The binder covers a broad, largely basic surface of the ribonuclease P protein component from Planctomycetota: a helix bearing tyrosines and arginines, the neighbouring β-strands, and the loops around them. It is a 79-residue minibinder with three helices and an acidic tail.

Target sequence: MSHSRFLARYRVVKTSDYQRAYRRRCRTADRLIVVFAHPNGLPHPRLGISASRRLGGAVVRNRWKRLLRESFRLSRPQLPVGVDLIVVPRGPAPPLGELRESLVHLARQAARKLEKAGESPPLPNPRAELK

Starting binder: PDHLTIRQLAERLHDFFVYGPLEWNGASNAIAERLMEEVIAALMRRQGLSRRQAERRNLRVMRDVFDIDSPPEDDEEDQ

Co-folded model of the target and the binder:
């Protein structure tokens, strides 16, 4: 059983899905990261990463991406289901434990904002009403 | 805005998303929406695109500017 297959199903890959999350108005942030949330209609969360050139060169950005993927994998049972989480680093990479705490806290806050804004987040309407 | 490139307009949006206020409210959302619409409008006006065409082109712009972790497939052109 391959770990990469497990992670791949949990990845946000389409640029349009990132754009929808940015427009949903469900942004939370702390000094480490920014998190955007958007409903996905799945029984699990997905992770999308936007790692700006302002963080540094490719080595720095790839290290951030690996850290975020590991943080997500370890924290997935504590993350809200049914949402895409777009995560944007804001500065130097922190220790894994600190990042996990931020990710879980901010994701829960973003999901609550999403739920409050919609009263009932658009649950499974898998049709073309994705925006 | 006429003196800014499409990329520079998109970078303004990116910077507001990342380095803007920690507490995000309706005013923040309105600013972000205006910045996004500014990119779309510039694509339409400067490149002679319909709104639909500009929104598709903007996906490519966003992928580049936001450094989105997505595969290098034709997701922008086929969607």

All structures here are predictions, and every binding outcome is inferred from them, with nothing measured. Each step mutates the incumbent, the best binder so far, and its mutations carry forward only if the result ranks higher.

The first step is V18E/D67A, and the change seems to hurt predicted binding badly. In binder helix 1, E18 keeps the valine's contact with target V88 and its backbone hydrogen bond to target R90. In the tail, A67 keeps a backbone bond to target A51 but gives up the packing there and a salt bridge to target R61. Binder S70 also leaves target V13. Placing a charge against a valine may be costly, but this step does not separate the mutations.

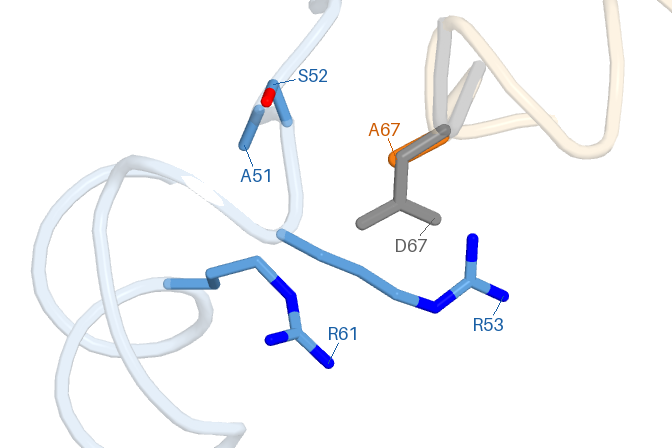
D67A beside target A51, S52, R53 and R61, with the old side chain in gray, the new one in orange and target residues in blue. These views use one predicted model apiece and draw its polar contacts as dashes; the discussion ignores those that don't recur across predictions.

E11A/S70G leaves predicted binding about unchanged. Binder position 11, in helix 1, makes no lasting contact as either residue. In the tail, G70 trades the serine's contact with target V13 for a backbone hydrogen bond to target R11, possibly an even exchange. Neither mutation is kept.

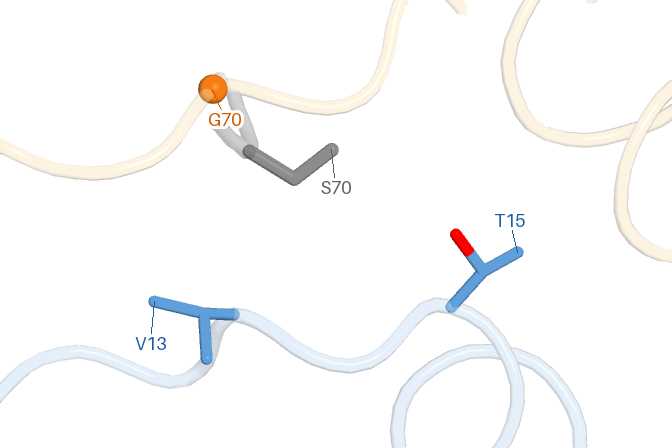
S70G with target V13 and T15.

With E37Q, the binder is predicted to perform like the incumbent. The helix 2 glutamate has no steady partner, and the glutamine only grazes target R23. A salt bridge appears between binder E11 and target R54 without evident benefit, and the starting design stays.

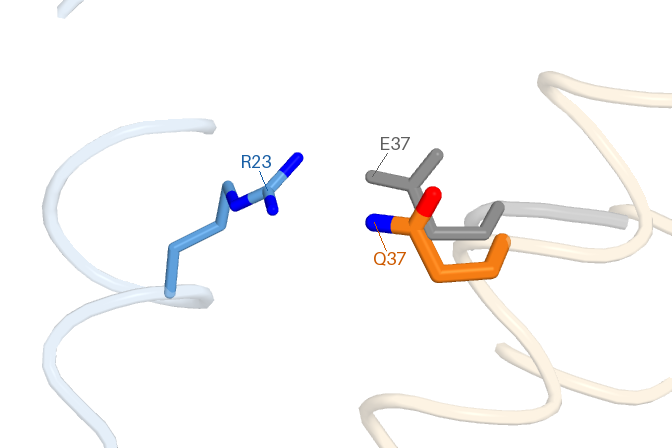
E37Q with target R23.

The G20S/L59E change appears to hurt modelled binding. In the loop after binder helix 1, S20 hydrogen-bonds to target R27, which the glycine only brushes. In helix 3, L59 lies against target T15, S16 and Q19, whereas E59 retains only T15. The binder shifts, gaining contacts with target R54 and R11 while its M62 leaves target Q19 and Y22. Looser packing along the target helix plausibly outweighs the gains, and the pair is dropped.

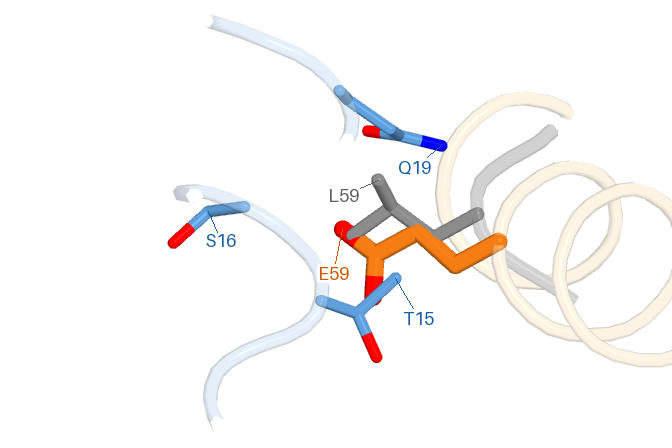
L59E with target T15, S16 and Q19.

F17Y/I68M is predicted to strengthen binding. In binder helix 1, Y17 does what the phenylalanine does, resting on target Y22 and F36 with a backbone bond to target R27. In the tail, I68 touches only target Y18, while the longer, flexible methionine also reaches T15 and Y22. That wider coverage is a likely explanation, though the tyrosine may contribute. This design becomes the incumbent.

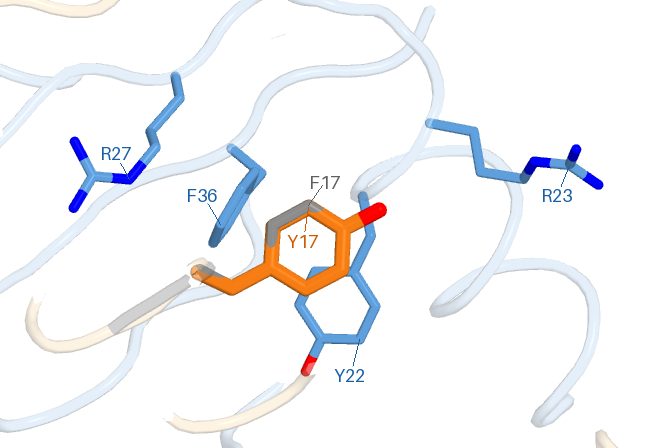
F17Y with target Y22, R23, R27 and F36.

Carrying E11R/L59R, the binder performs like the incumbent in the prediction. Binder E11, which in this incumbent forms a salt bridge with target R54, becomes a like charge beside it. Binder R59 preserves the leucine's contacts with target T15, S16 and Q19, presumably through its long aliphatic stem. New contacts from binder D64 and D67 to target R53 may offset the lost bridge. The pair is not adopted.

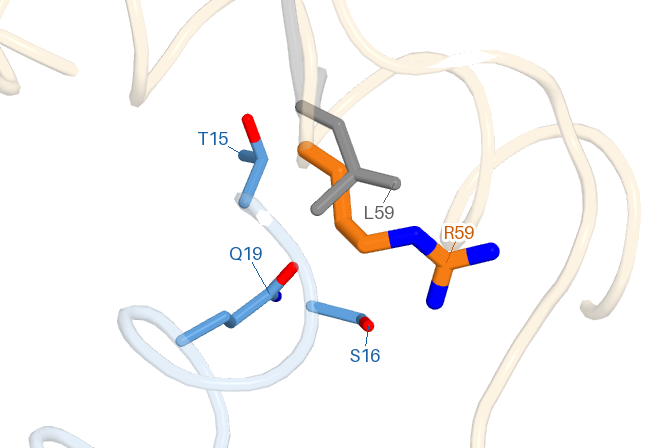
L59R with target T15, S16 and Q19.

The P21M/L59F change seems to do great harm to predicted binding. Binder M21 keeps its loop's backbone bond to target R27, and F59 meets the same target residues as the leucine. Elsewhere, binder M36 leaves target R23 and binder M62 leaves target Y22. Losing proline's rigidity or forcing in a bulky ring could disturb the fit, but the contacts at the mutated sites do not explain so large a fall. The incumbent stands.

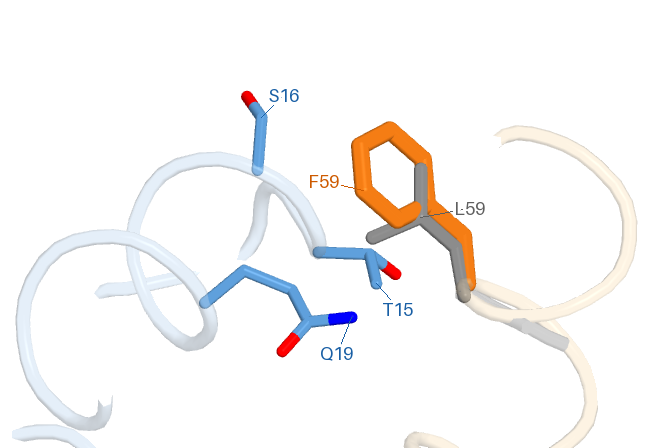
L59F with target T15, S16 and Q19.

M68D/E77I weakens computed binding and is discarded. Binder position 77, far along the tail, has no steady contact before or after. Binder D68 still touches target Y18 and hydrogen-bonds to target Y22, but loses the methionine's packing against T15 and Y22. Binder L59 and M62 also lose packing, and E37 loses a salt bridge to target R23. A short, charged side chain probably covers this aromatic patch poorly.

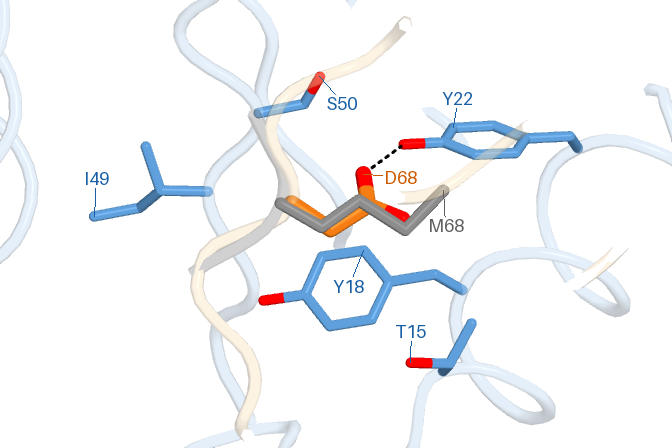
M68D with target T15, Y18, Y22, I49 and S50.

With D69M alone, the binder is predicted to underperform the incumbent by a wide margin. The tail aspartate forms salt bridges with target R11 and R69, bonds through its backbone to target Y18 and I49, and lies against I49. Methionine holds none of these, and the backbone bond from binder D67 to target A51 goes too. The aspartate, which is retained, appears to pin this stretch of tail against the target strand.

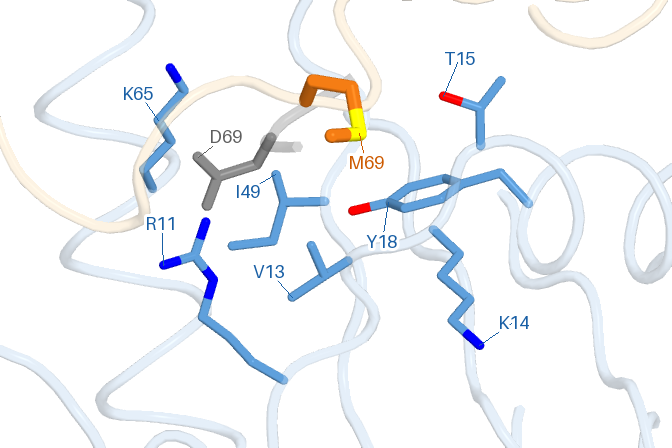
D69M with target R11, V13, K14, T15, Y18, I49 and K65.

The R34K/D69V change seems to hurt severely in the model. Binder position 34, in helix 2, has no stable contact either way. Binder V69 keeps the backbone bonds to target Y18 and I49 and touches target K65, but the salt bridges vanish, as do the contacts of binder D67 with the target A51 backbone and binder M62 with target Y22. Together with D69M, this suggests that the negative charge matters and that backbone bonds alone are insufficient. Neither mutation is kept.

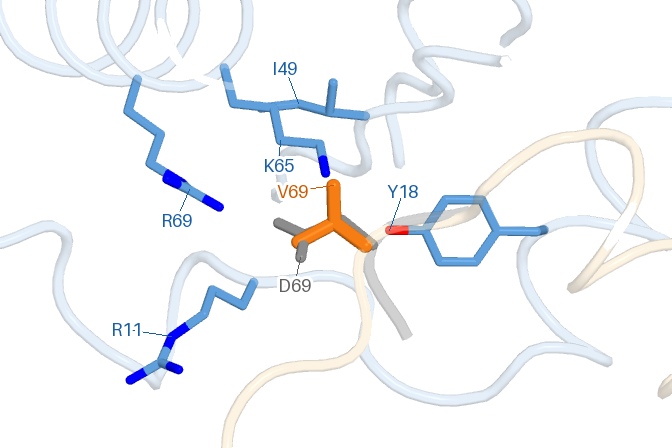
D69V with target R11, Y18, I49, K65 and R69.

M36F/S70T strengthens predicted binding. In binder helix 2, the phenylalanine keeps the methionine's contact with target R23 and adds target Q19. In the tail, T70 exchanges the serine's hydrogen bond to the target V13 backbone for packing against V13 and Y18. Both add nonpolar surface, and either could drive the gain, which comes despite binder E37 and M62 losing target R23 and Y22, respectively. Both pass into the new incumbent.

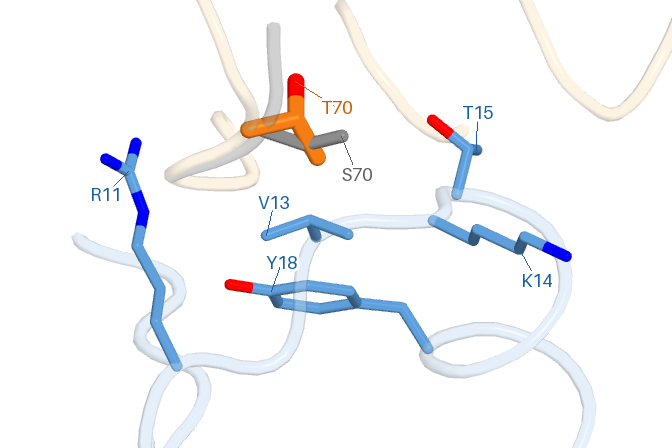
S70T with target R11, V13, K14, T15 and Y18.

With D67G, the binder is predicted to outperform the incumbent, and replaces it. Glycine gives up the salt bridge to target R61 and the packing against target A51 and S52, but keeps the backbone bond to A51. Binder F66 now forms its own backbone bond to that residue, so glycine's flexibility may let the main chains pair more closely. The fall with V18E/D67A is therefore hard to blame on the lost salt bridge alone; it may reflect V18E, or alanine's more restricted backbone.

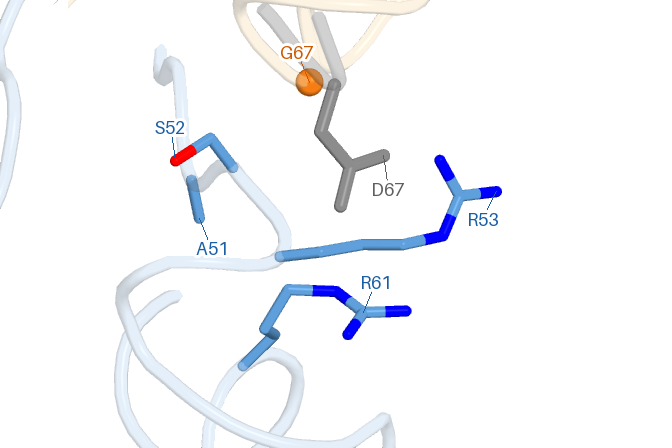
D67G with target A51, S52, R53 and R61.

The F66I change seems to hurt predicted binding. At the end of binder helix 3, the phenylalanine rests against target Y22. Isoleucine contacts target Y18 instead, keeping the backbone bond to target A51 and adding one to S50. Nearby contacts rearrange: binder H14 moves from target S52 to Y22, and binder F36 loses target Q19. A smaller, branched side chain apparently cannot fill the ring's place, and F66 stays.

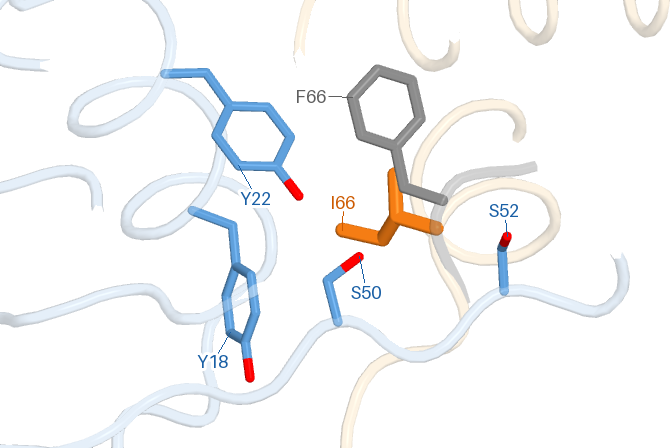
F66I with target Y18, Y22, S50 and S52.

P71W/Q79D leaves modelled binding essentially unchanged. Binder W71 swaps the proline's packing against target V13 for a backbone bond to the same residue, while the binder's terminal position 79 remains unengaged. The large ring finds no steady packing of its own, which may be why it adds nothing. The pair is set aside.

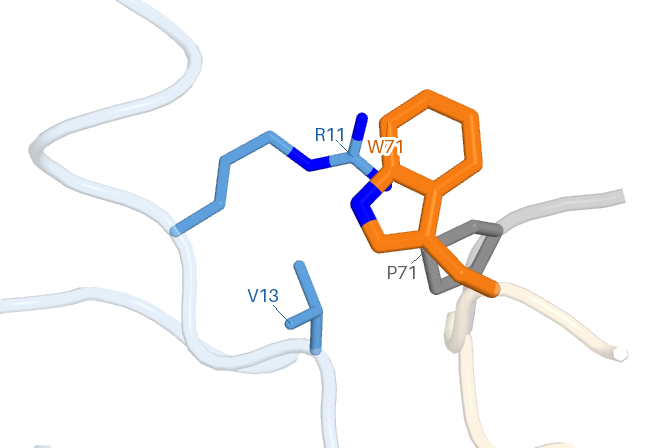
P71W with target R11 and V13.

With Q79M, the binder is expected to perform like the incumbent, which remains in place. Neither side chain settles on the target, consistent with a tail tip that lies outside the interface.

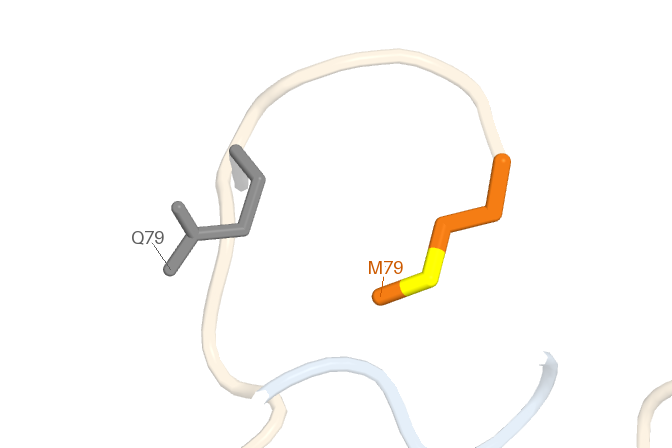
Q79M, with the old binder laid onto the new pose and no target residue near enough to draw.

The N29D change seems to do nothing to predicted binding. In binder helix 2, both residues lie against target R25, and the new charge forms no salt bridge with it. Bridges appear from binder E37 to target R23 and from binder D64 to target R53, along with a backbone bond from binder F66 to target S52. The contacts do not explain why these bring no gain, and N29 is retained.

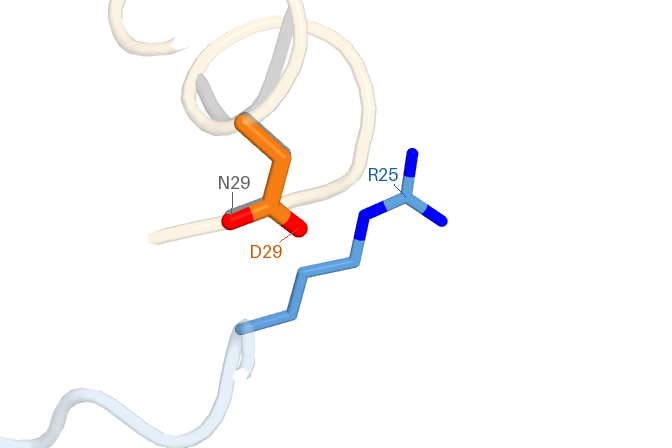
N29D with target R25.

The best design overall is F17Y/M36F/D67G/I68M/S70T. It is predicted to bind far better than the start, and its interface is modelled with confidence.

Final binder: PDHLTIRQLAERLHDFYVYGPLEWNGASNAIAERLFEEVIAALMRRQGLSRRQAERRNLRVMRDVFGMDTPPEDDEEDQ

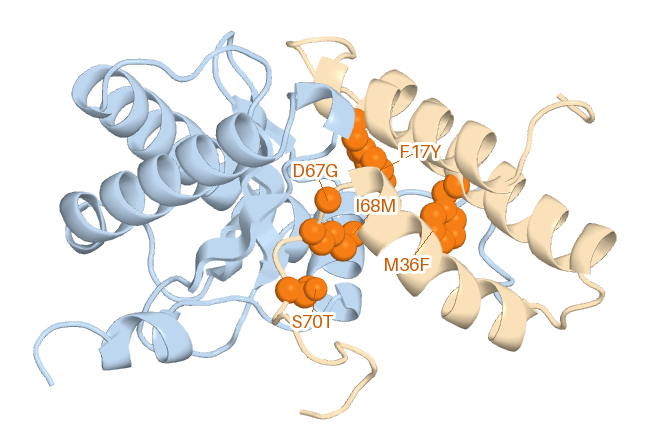
The final complex, with the target in pale blue, the binder in pale orange and side chains that differ from the start as orange spheres.

The predictions favor a binder that covers the target helix with nonpolar side chains and pairs its backbone with target I49 and A51. Binder positions 66 to 70 are central to both. The clearest preferences, each supported by a single mutation, are an aromatic ring at 66 against target Y22, glycine at 67, and aspartate at 69, which in the final model bridges to target K65 and R69. Methionine at 68, threonine at 70 and aromatic residues at binder 17 and 36 are also favored, although their gains come only from paired mutations.

The predictions argue against a hydrophobic residue at binder 69 or isoleucine at 66. Less certainly, because other mutations accompany them, they disfavor acids at the packing positions 18, 59 and 68, as well as the combination P21M/L59F. Changes at binder 11, 29, 37, 71 and 79 make little apparent difference. Although this target surface is basic, the models favor negative charge at a specific anchor, with close packing and backbone hydrogen bonds around it.